The site on acetolactate decarboxylase from Bacillaceae posed a mixed chemical problem: a nanobody had to cover an exposed strand edge and neighboring loops where acidic side chains lie among hydrophobic ones. Burying such carboxylates and backbone groups is costly unless new partners replace their water.

Target sequence: MTSSIYQKSTMVALLEGVYDGTITKEELSQKGDFGLGTFQALDGEMLAVDGDFYHLREGEAVKVHSKDILPFAVMTYFKGRTEINLDKVLTQKELEQQLEANMSSKNVFYAIKVEGAFQQVKTRTVAKQNKPYPPMTKVAESQPVFELENVKGTMVGFFTPAYVAGIGVPGYHFHFIDEYKTAGGHVLDVTVEHVKISLEEKTSLELDLDNTQCFRNADLDKEDIQKEIEEVE

Starting nanobody: QVQLVESGGGLVQVGGSLRLSCVVSGSVDNIKRLGWYRQAPGKRREMVADILKDDPLMYAGSVKGRFTISRDNAKKTSYLQMNNVKPEDTGVYYCRLRLDETYWGQGTQVTVSS

A model of the two together, with the target as the first chain:
């Protein structure tokens, strides 16, 4: 039986400043062993792989405690049904072409792991916010960007169909962590060199909406959601 | 009783170069990771560059191609070579050592003048 994707909250809620966590890391570990997200107050990036959870902040990876809380997370149980070994330099666009050649349809979800040697990884790491929380598009204006070169590590993420925009991030969404678990973040651009790709089709989504007053009062019915996602992506 | 001491800060003209040094002292073996951070007035402390073992790990996008991090393991010293400096590079530069705990130096002032 193929596990579903579990998602806490929505991308549109995150865009509108819904950054207070409602699910613990301990609870998330019961929803999958693989995924990504963010932490309370938009404090950095979450990456989970092989059941290990990492908190990625500017210039560090820190231990995740069982009671750490998240406002947004996407999780699944990952077996990596299809494996592809690449021993050549590929840009992000070329990597995506290789992935799509192994997809039966772009109308379903995929969990994707890319591990090995990377020529370049460009990352972003969000910073902790204080109340009153600004919209994520304002936060994104000052988010630090980093360049990692000639590193080994793991990209963890998902492909999401375009019709799911607002709930999820359409297209590819990856987080990266280096082989020593010391640095990483949200991937903005990548060039792979020698990697193993593990790809798994997912056809079910369990969406667990936030049930707080902040979520209920947020303006989530916006016309330009896709544009705002691209600004913070 | 680990101590980090930065040096090499000062006044530098736009487009110029400056080399910062950070010496690690105390009973510390197997220093694997050293980094440089900076803080401009009224801004948060931000990462500039990080080196893991003998290889640069990452650079802030704002300094990539202009700054180079390196180290001399025998001297327990990290270096930050700052080339083609800009006004926005002005700030206090801090050395960071990551072990079980994080250690910071006192900082060294870099001021870029036009």
């Amino acid at each position: 039986m193929t596990s579903s994707i579990y998602q806490k909250s929505t991308m549109v809620a995150l865009l509108e400043g819904v950054y207070d966590g409602t699910i613990t890391k301990e609870e998330l570990s019961q929803k999958g062993d693989f995924g990504l997200g963010t932490f309370q107050a938009l404090d950095g990036e979450m990456l989970a792989v092989d059941g290990d959870f990492y908190h990625l902040r500017e210039g560090e990876a820190v231990k995740v405690h069982s009671k750490d809380i998240l406002p947004f997370a996407v999780m699944t149980y990952f077996k990596g049904r299809t494996e592809i070994n690449l021993d050549k330099v590929l840009t992000q666009k070329e990597l995506e072409q290789q992935l799509e050649a192994n997809m039966s349809s772009k109308n379903v979800f995929y969990a994707i792991k890319v591990e090995g040697a990377f020529q370049q990884v460009k990352t972003r790491t969000v910073a902790k916010q204080n109340k009153p929380y600004p919209p994520m598009t304002k936060v994104a204006e000052s988010q630090p960007v980093f360049e990692l070169e000639n590193v080994k590590g793991t990209m963890v993420g998902f492909f999401t169909p375009a019709y799911v925009a607002g709930i999820g991030v359409p297209g590819y969404h990856f987080h990266f962590i280096d082989e020593y678990k010391t640095a990483g973040g949200h991937v903005l651009d990548v060039t792979v060199e020698h990697v193993k790709i593990s790809l798994e089709e997912k056809t079910s989504l369990e969406l667990d909406l936030d049930n707080t007053q902040c979520f209920r009062n947020a303006d989530l019915d916006k016309e330009d959601i896709q544009k705002e996602i691209e600004e913070v992506e | 009783q680990v101590q980090l001491v930065e040096s090499g800060g000062g006044l530098v003209q736009v487009g110029g170069s400056l080399r910062l040094s950070c010496v690690v002292s105390g009973s510390v073996d197997n220093i694997k990771r050293l980094g440089w951070y900076r803080q401009a007035p009224g801004k948060r402390r931000e990462m500039v560059a990080d080196i893991l073992k003998d290889d640069p790990l990452m650079y802030a996008g704002s300094v990539k191609g202009r700054f180079t991090i390196s180290r001399d393991n025998a001297k327990k010293t990290s270096y930050l070579q700052m080339n083609n400096v800009k006004p926005e590079d002005t700030g206090v530069y801090y050395c960071r050592l990551r072990l079980d705990e994080t250690y910071w130096g006192q900082g060294t002032q870099v001021t870029v003048s036009s």

All structures and binding outcomes here were computed, not measured. Numbering is sequential along each chain, and the baseline means the best design so far.

## Trial 1: R33E

Binder R33, in CDR1, hydrogen-bonded to the backbone of target G59 and T182. R33E was likely a large setback. The variant could not be placed reliably, perhaps because a carboxylate cannot donate those bonds and would repel nearby target E60.

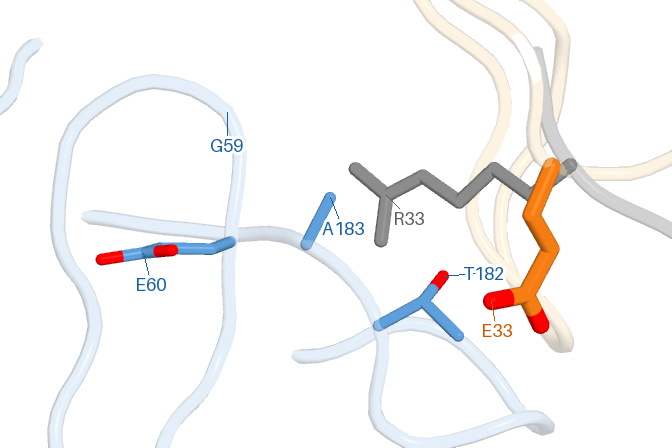
R33E overlaid on the baseline pose, with the old side chain gray, the new one orange and target G59, E60 and T182 blue. Dashes in these pictures mark polar contacts in a single prediction; the description keeps to bonds found in a majority of the models.

## Trial 2: R33L/R96A

This pair replaced binder R33 and, in CDR3, R96, which bonded to the target G59 backbone and formed a salt bridge with target E60. When R33L/R96A was modeled, the complex was greatly destabilized. No dependable pose emerged, possibly because neither new side chain donates hydrogen bonds.

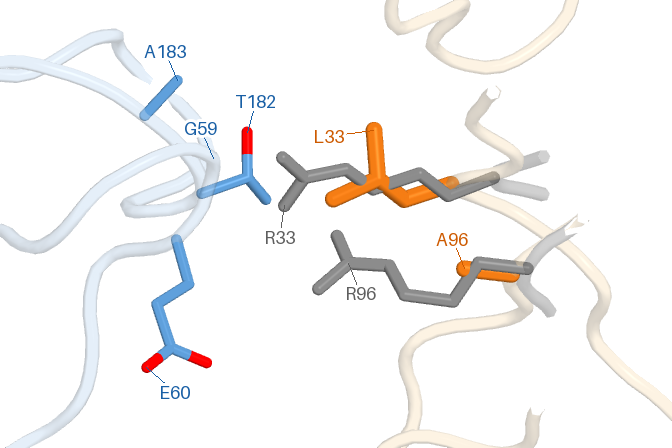
R33L/R96A near target G59, E60 and T182.

## Trial 3: R96A

R96A alone removed the CDR3 side chain that reached target G59 and E60. Scoring suggested essentially unchanged binding, and the change was not kept. Alanine made no lasting contact, so that salt bridge appeared dispensable, implicating R33L in the previous loss.

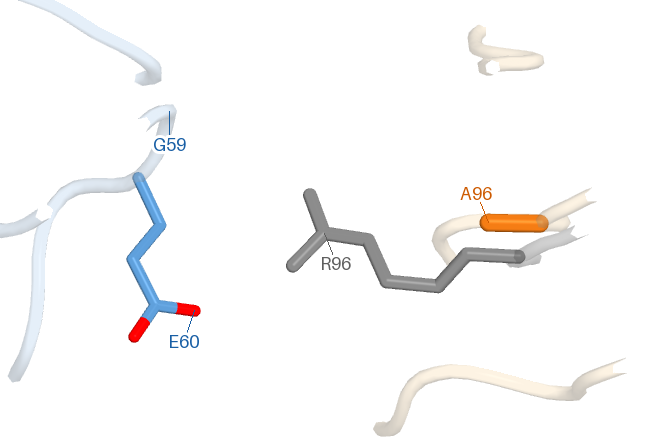
R96A near target G59 and E60.

## Trial 4: Y59R

Binder Y59, in CDR2, paired backbone to backbone with target E147. In mutant Y59R, predicted binding was enhanced, and it became the baseline. Arginine kept the pairing and added a salt bridge to target E149, while binder K64 gained one to target E147. Positive charge probably suited this acidic strand.

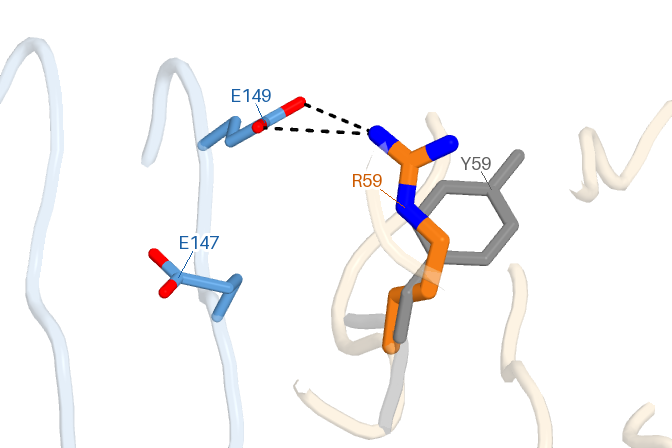
Y59R beside target E147 and E149.

## Trial 5: R96W

R96W put a bulky ring in place of the arginine contacting target G59 and E60. It was likely a setback. Tryptophan found no stable partner. Since alanine had been tolerated, bulk seemed a likelier cause than lost charge.

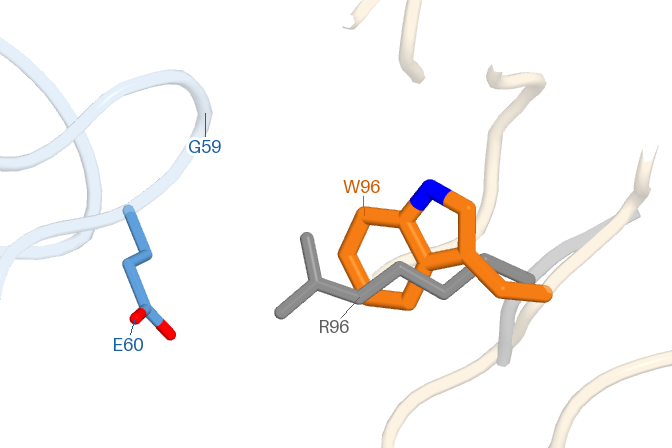
R96W near target G59 and E60.

## Trial 6: L57G/R59N

In CDR2, binder L57 rested against target D178 and A183, while R59 engaged target E147 and E149. When L57G/R59N was modeled, the complex was strongly destabilized, with no reliable arrangement. Glycine's flexibility and the lost charge may both have contributed.

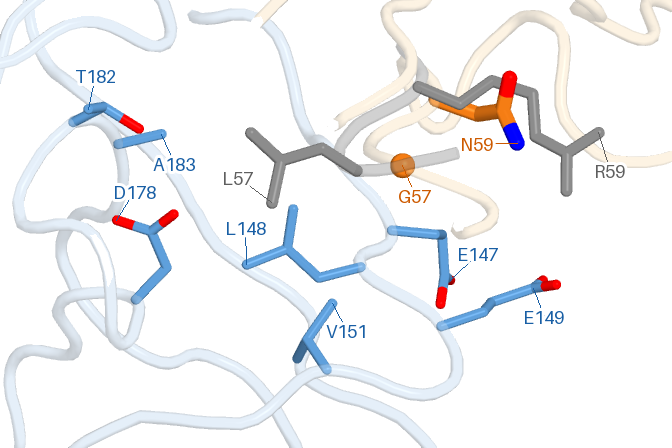
L57G/R59N with target E147, E149, D178 and A183.

## Trial 7: R59L

R59L removed the charge paired with target E149. Scoring suggested poorer binding. Leucine kept the backbone bond to target E147 but could not form the salt bridge, a plausible reason for the decline. Binder K53 also lost its hold on target Y180.

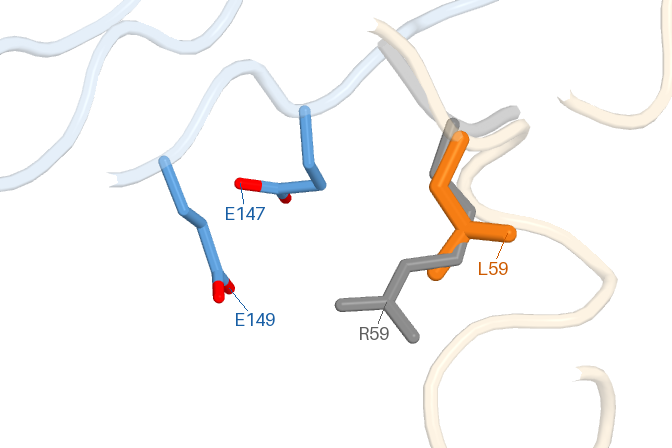
R59L beside target E147 and E149.

## Trial 8: R33K/M58I

Binder R33 bonded to target G59 and T182, and M58 in CDR2 covered target F146, L148 and A183. In mutant R33K/M58I, predicted binding was greatly enhanced, and both changes were carried forward.

Lysine preserved the hydrogen bonds, and isoleucine still met target F146 and L148. Binder K32 reached target T182, and binder L52 shifted from target Y180 to D178, although binder D54 approached the like-charged target E179. The more compact side chains may have seated the loops better, but neither change was tested alone.

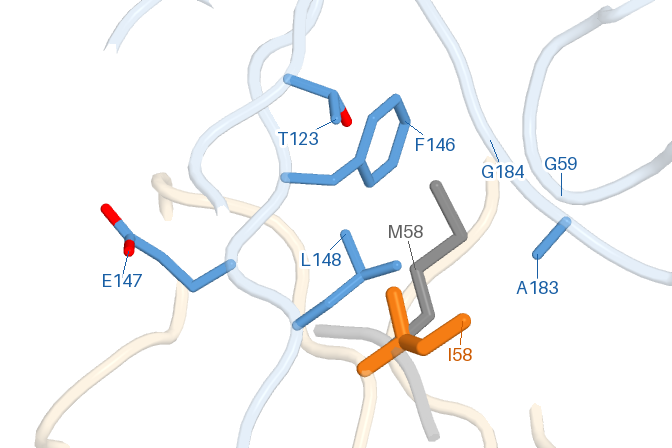
M58I with target F146, L148 and A183.

## Trial 9: L52D

Binder L52, in CDR2, now lay against target D178. L52D was likely a major setback. The model gave no trustworthy placement, consistent with repulsion between adjacent carboxylates.

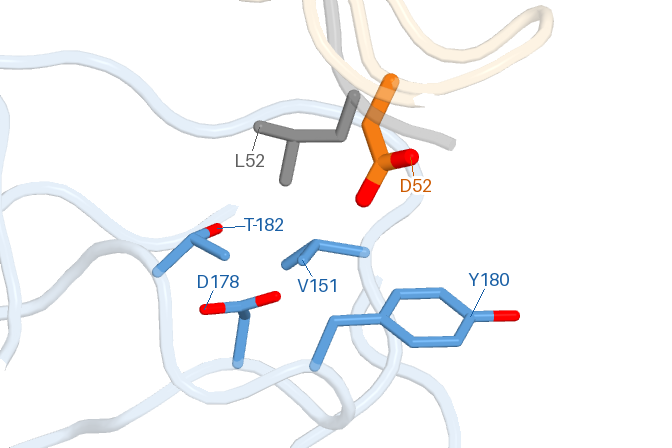
L52D overlaid on the baseline pose near target D178, Y180 and T182.

## Trial 10: K32L/I58Y

Binder K32, in CDR1, touched target T182, and binder I58 touched target F146 and L148. When K32L/I58Y was modeled, the complex was severely destabilized. Leucine met target Y180, while tyrosine contacted target L148, V151 and A183 and hydrogen-bonded to target D178, which binder L52 no longer touched. The ring may have crowded its neighbors, though K32L could also have been responsible.

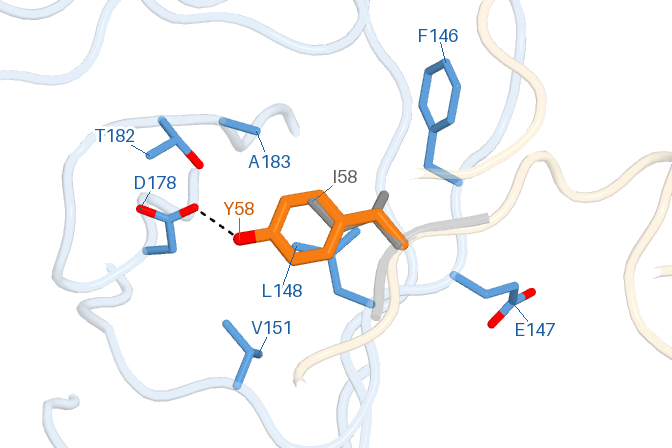
I58Y among target F146, L148, V151, D178 and A183.

## Trial 11: P56I/L57I

In CDR2, binder P56 sat against target N150 and V151, and the L57 backbone now paired with target E149. Scoring P56I/L57I suggested much poorer binding. Binder I56 retained target V151, but I57 lost the pairing and only grazed the strand. Adjacent β-branched residues may have distorted this segment.

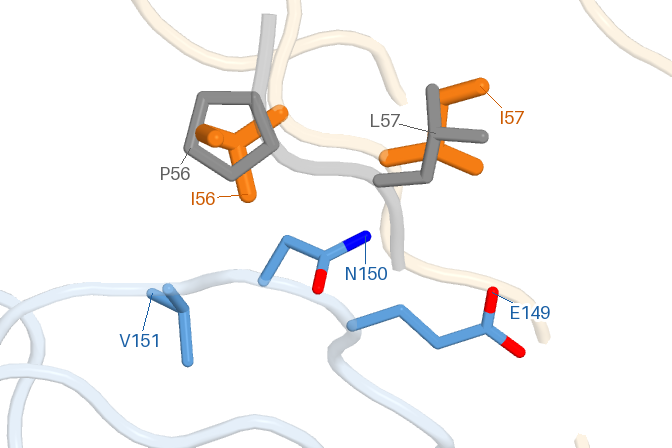
P56I/L57I beside target E149, N150 and V151.

## Trial 12: R59I

Binder R59 held target E147 through its backbone and target E149 through its charge. In mutant R59I, predicted binding was sharply diminished. Isoleucine kept the backbone bond and leaned on target E147, but the salt bridge vanished, as did the bond from binder K33 to target G59. As with leucine, an aliphatic group seemed ill matched to these glutamates.

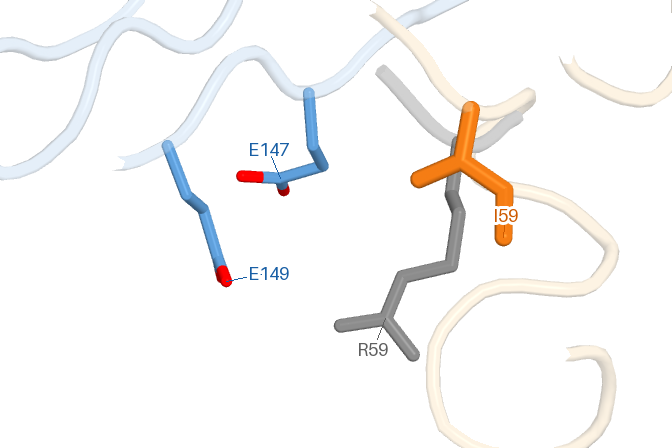
R59I beside target E147 and E149.

## Trial 13: L57T/R59Y

L57T/R59Y altered the binder residues whose backbones paired with target E149 and E147, respectively. It was likely a wash and was not adopted. Both pairings survived, and target E149 gained a hydrogen bond from threonine, contact with tyrosine and a salt bridge from binder K64. Together these may have compensated for the missing arginine.

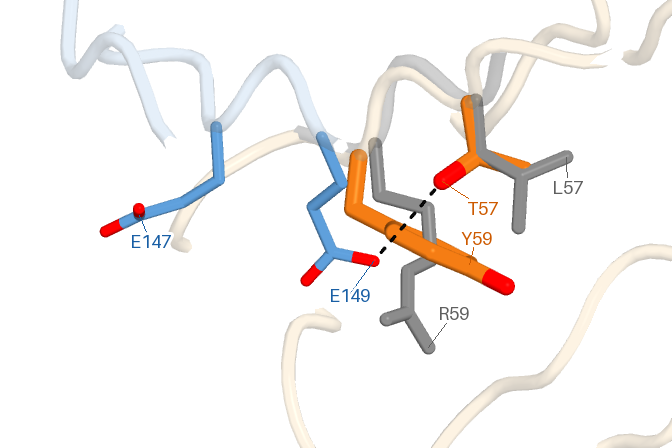
L57T/R59Y beside target E147 and E149.

## Trial 14: L52Q

L52Q substituted a neutral amide for the leucine against target D178. When it was modeled, the complex was greatly destabilized. Glutamine hydrogen-bonded to target D178 and T182, while binder K32 lost contact with the latter. The new bonds perhaps failed to repay the cost of stripping water from the amide.

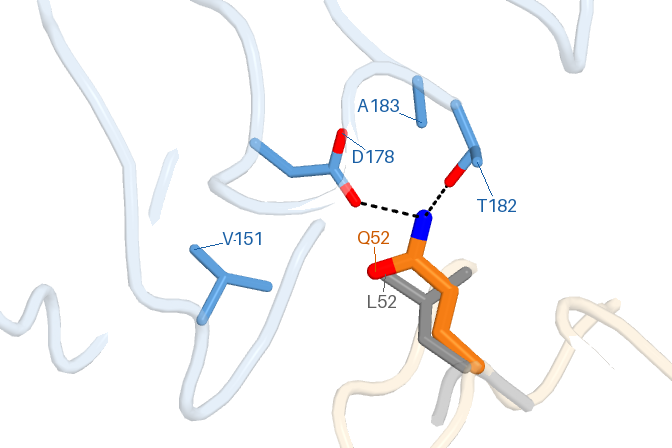
L52Q near target D178 and T182.

## Trial 15: P56A

P56A trimmed the proline that touched target N150 and V151. Scoring suggested better binding, and the change joined the baseline. Alanine retained only target V151, while target Y180 gained contact with binder L52 and lost a hydrogen bond to binder D54. Removing the ring without adding bulk may have let CDR2 settle.

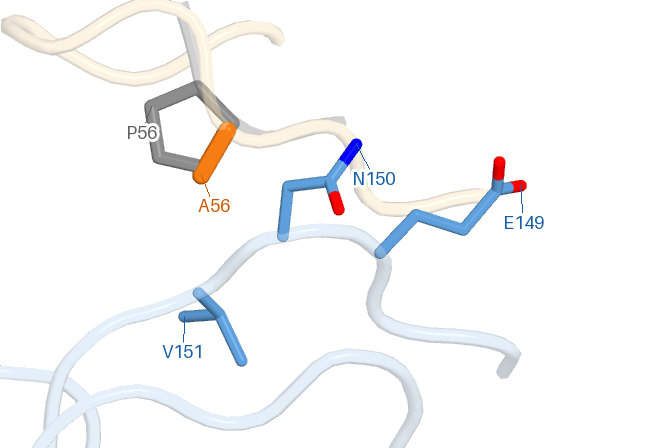
P56A beside target N150 and V151.

## Trial 16: I58G

In this baseline, binder I58 rested on target L148. In mutant I58G, predicted binding was diminished. Glycine scarcely reached the strand, and binder Y37 and M47 lost hydrogen bonds to the loop around target E58. New salt bridges from binder K33 and R98 to target E60 apparently did not offset these losses and the missing hydrophobic cover.

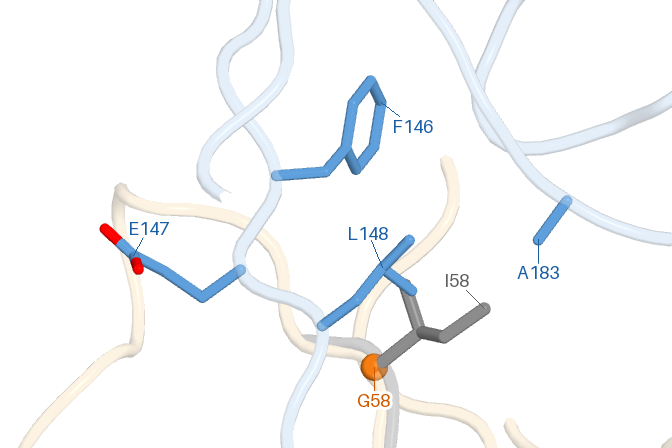
I58G near target F146, E147 and L148.

## Trial 17: K33N/L52Q

Binder K33 bonded to the backbone of target G59 and T182, and binder L52 lay against target D178 and Y180. K33N/L52Q was likely a setback. Asparagine, probably too short to span the loops, merely brushed target T182, while glutamine again bonded to target D178 and T182. L52Q had already fared poorly alone, so the share due to K33N remained unclear.

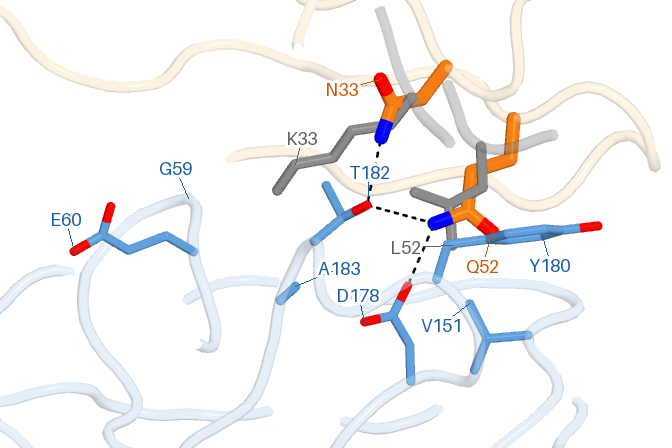
K33N/L52Q with target G59, D178, Y180 and T182.

## The resulting design

The best design carried R33K/P56A/M58I/Y59R. Its interface was modeled with confidence, and its predicted binding was far better than at the start.

Final sequence: QVQLVESGGGLVQVGGSLRLSCVVSGSVDNIKKLGWYRQAPGKRREMVADILKDDALIRAGSVKGRFTISRDNAKKTSYLQMNNVKPEDTGVYYCRLRLDETYWGQGTQVTVSS

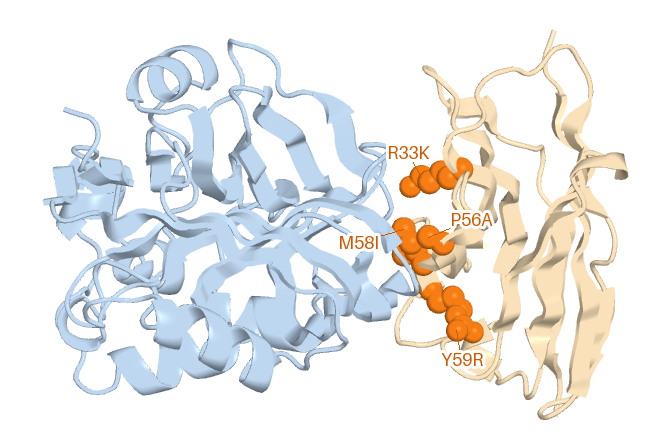
The final complex, with the target pale blue, the binder pale orange and the changed side chains as orange spheres.

The predictions favored a binder whose backbone at positions 57, 59 and 61 paired with target E149, E147 and V145. Along that stretch they preferred a small alanine at 56, a medium hydrophobic residue at 58 against target L148, and arginine at 59 for target E149, although T57 with Y59 did about as well. At the target loops, they favored a long, positive hydrogen-bond donor at binder position 33 and leucine at 52. The arginine at binder position 96 appeared optional.

They disfavored binders with acids at 33 or 52, glutamine at 52, glycine at 58, aliphatic residues at 59 or tryptophan at 96. Tyrosine at 58 and isoleucines at 56 and 57 also fared poorly, though only tested in combinations. Overall, preserving backbone bonds and hydrophobic fit served predicted binding better than simply adding polar contacts.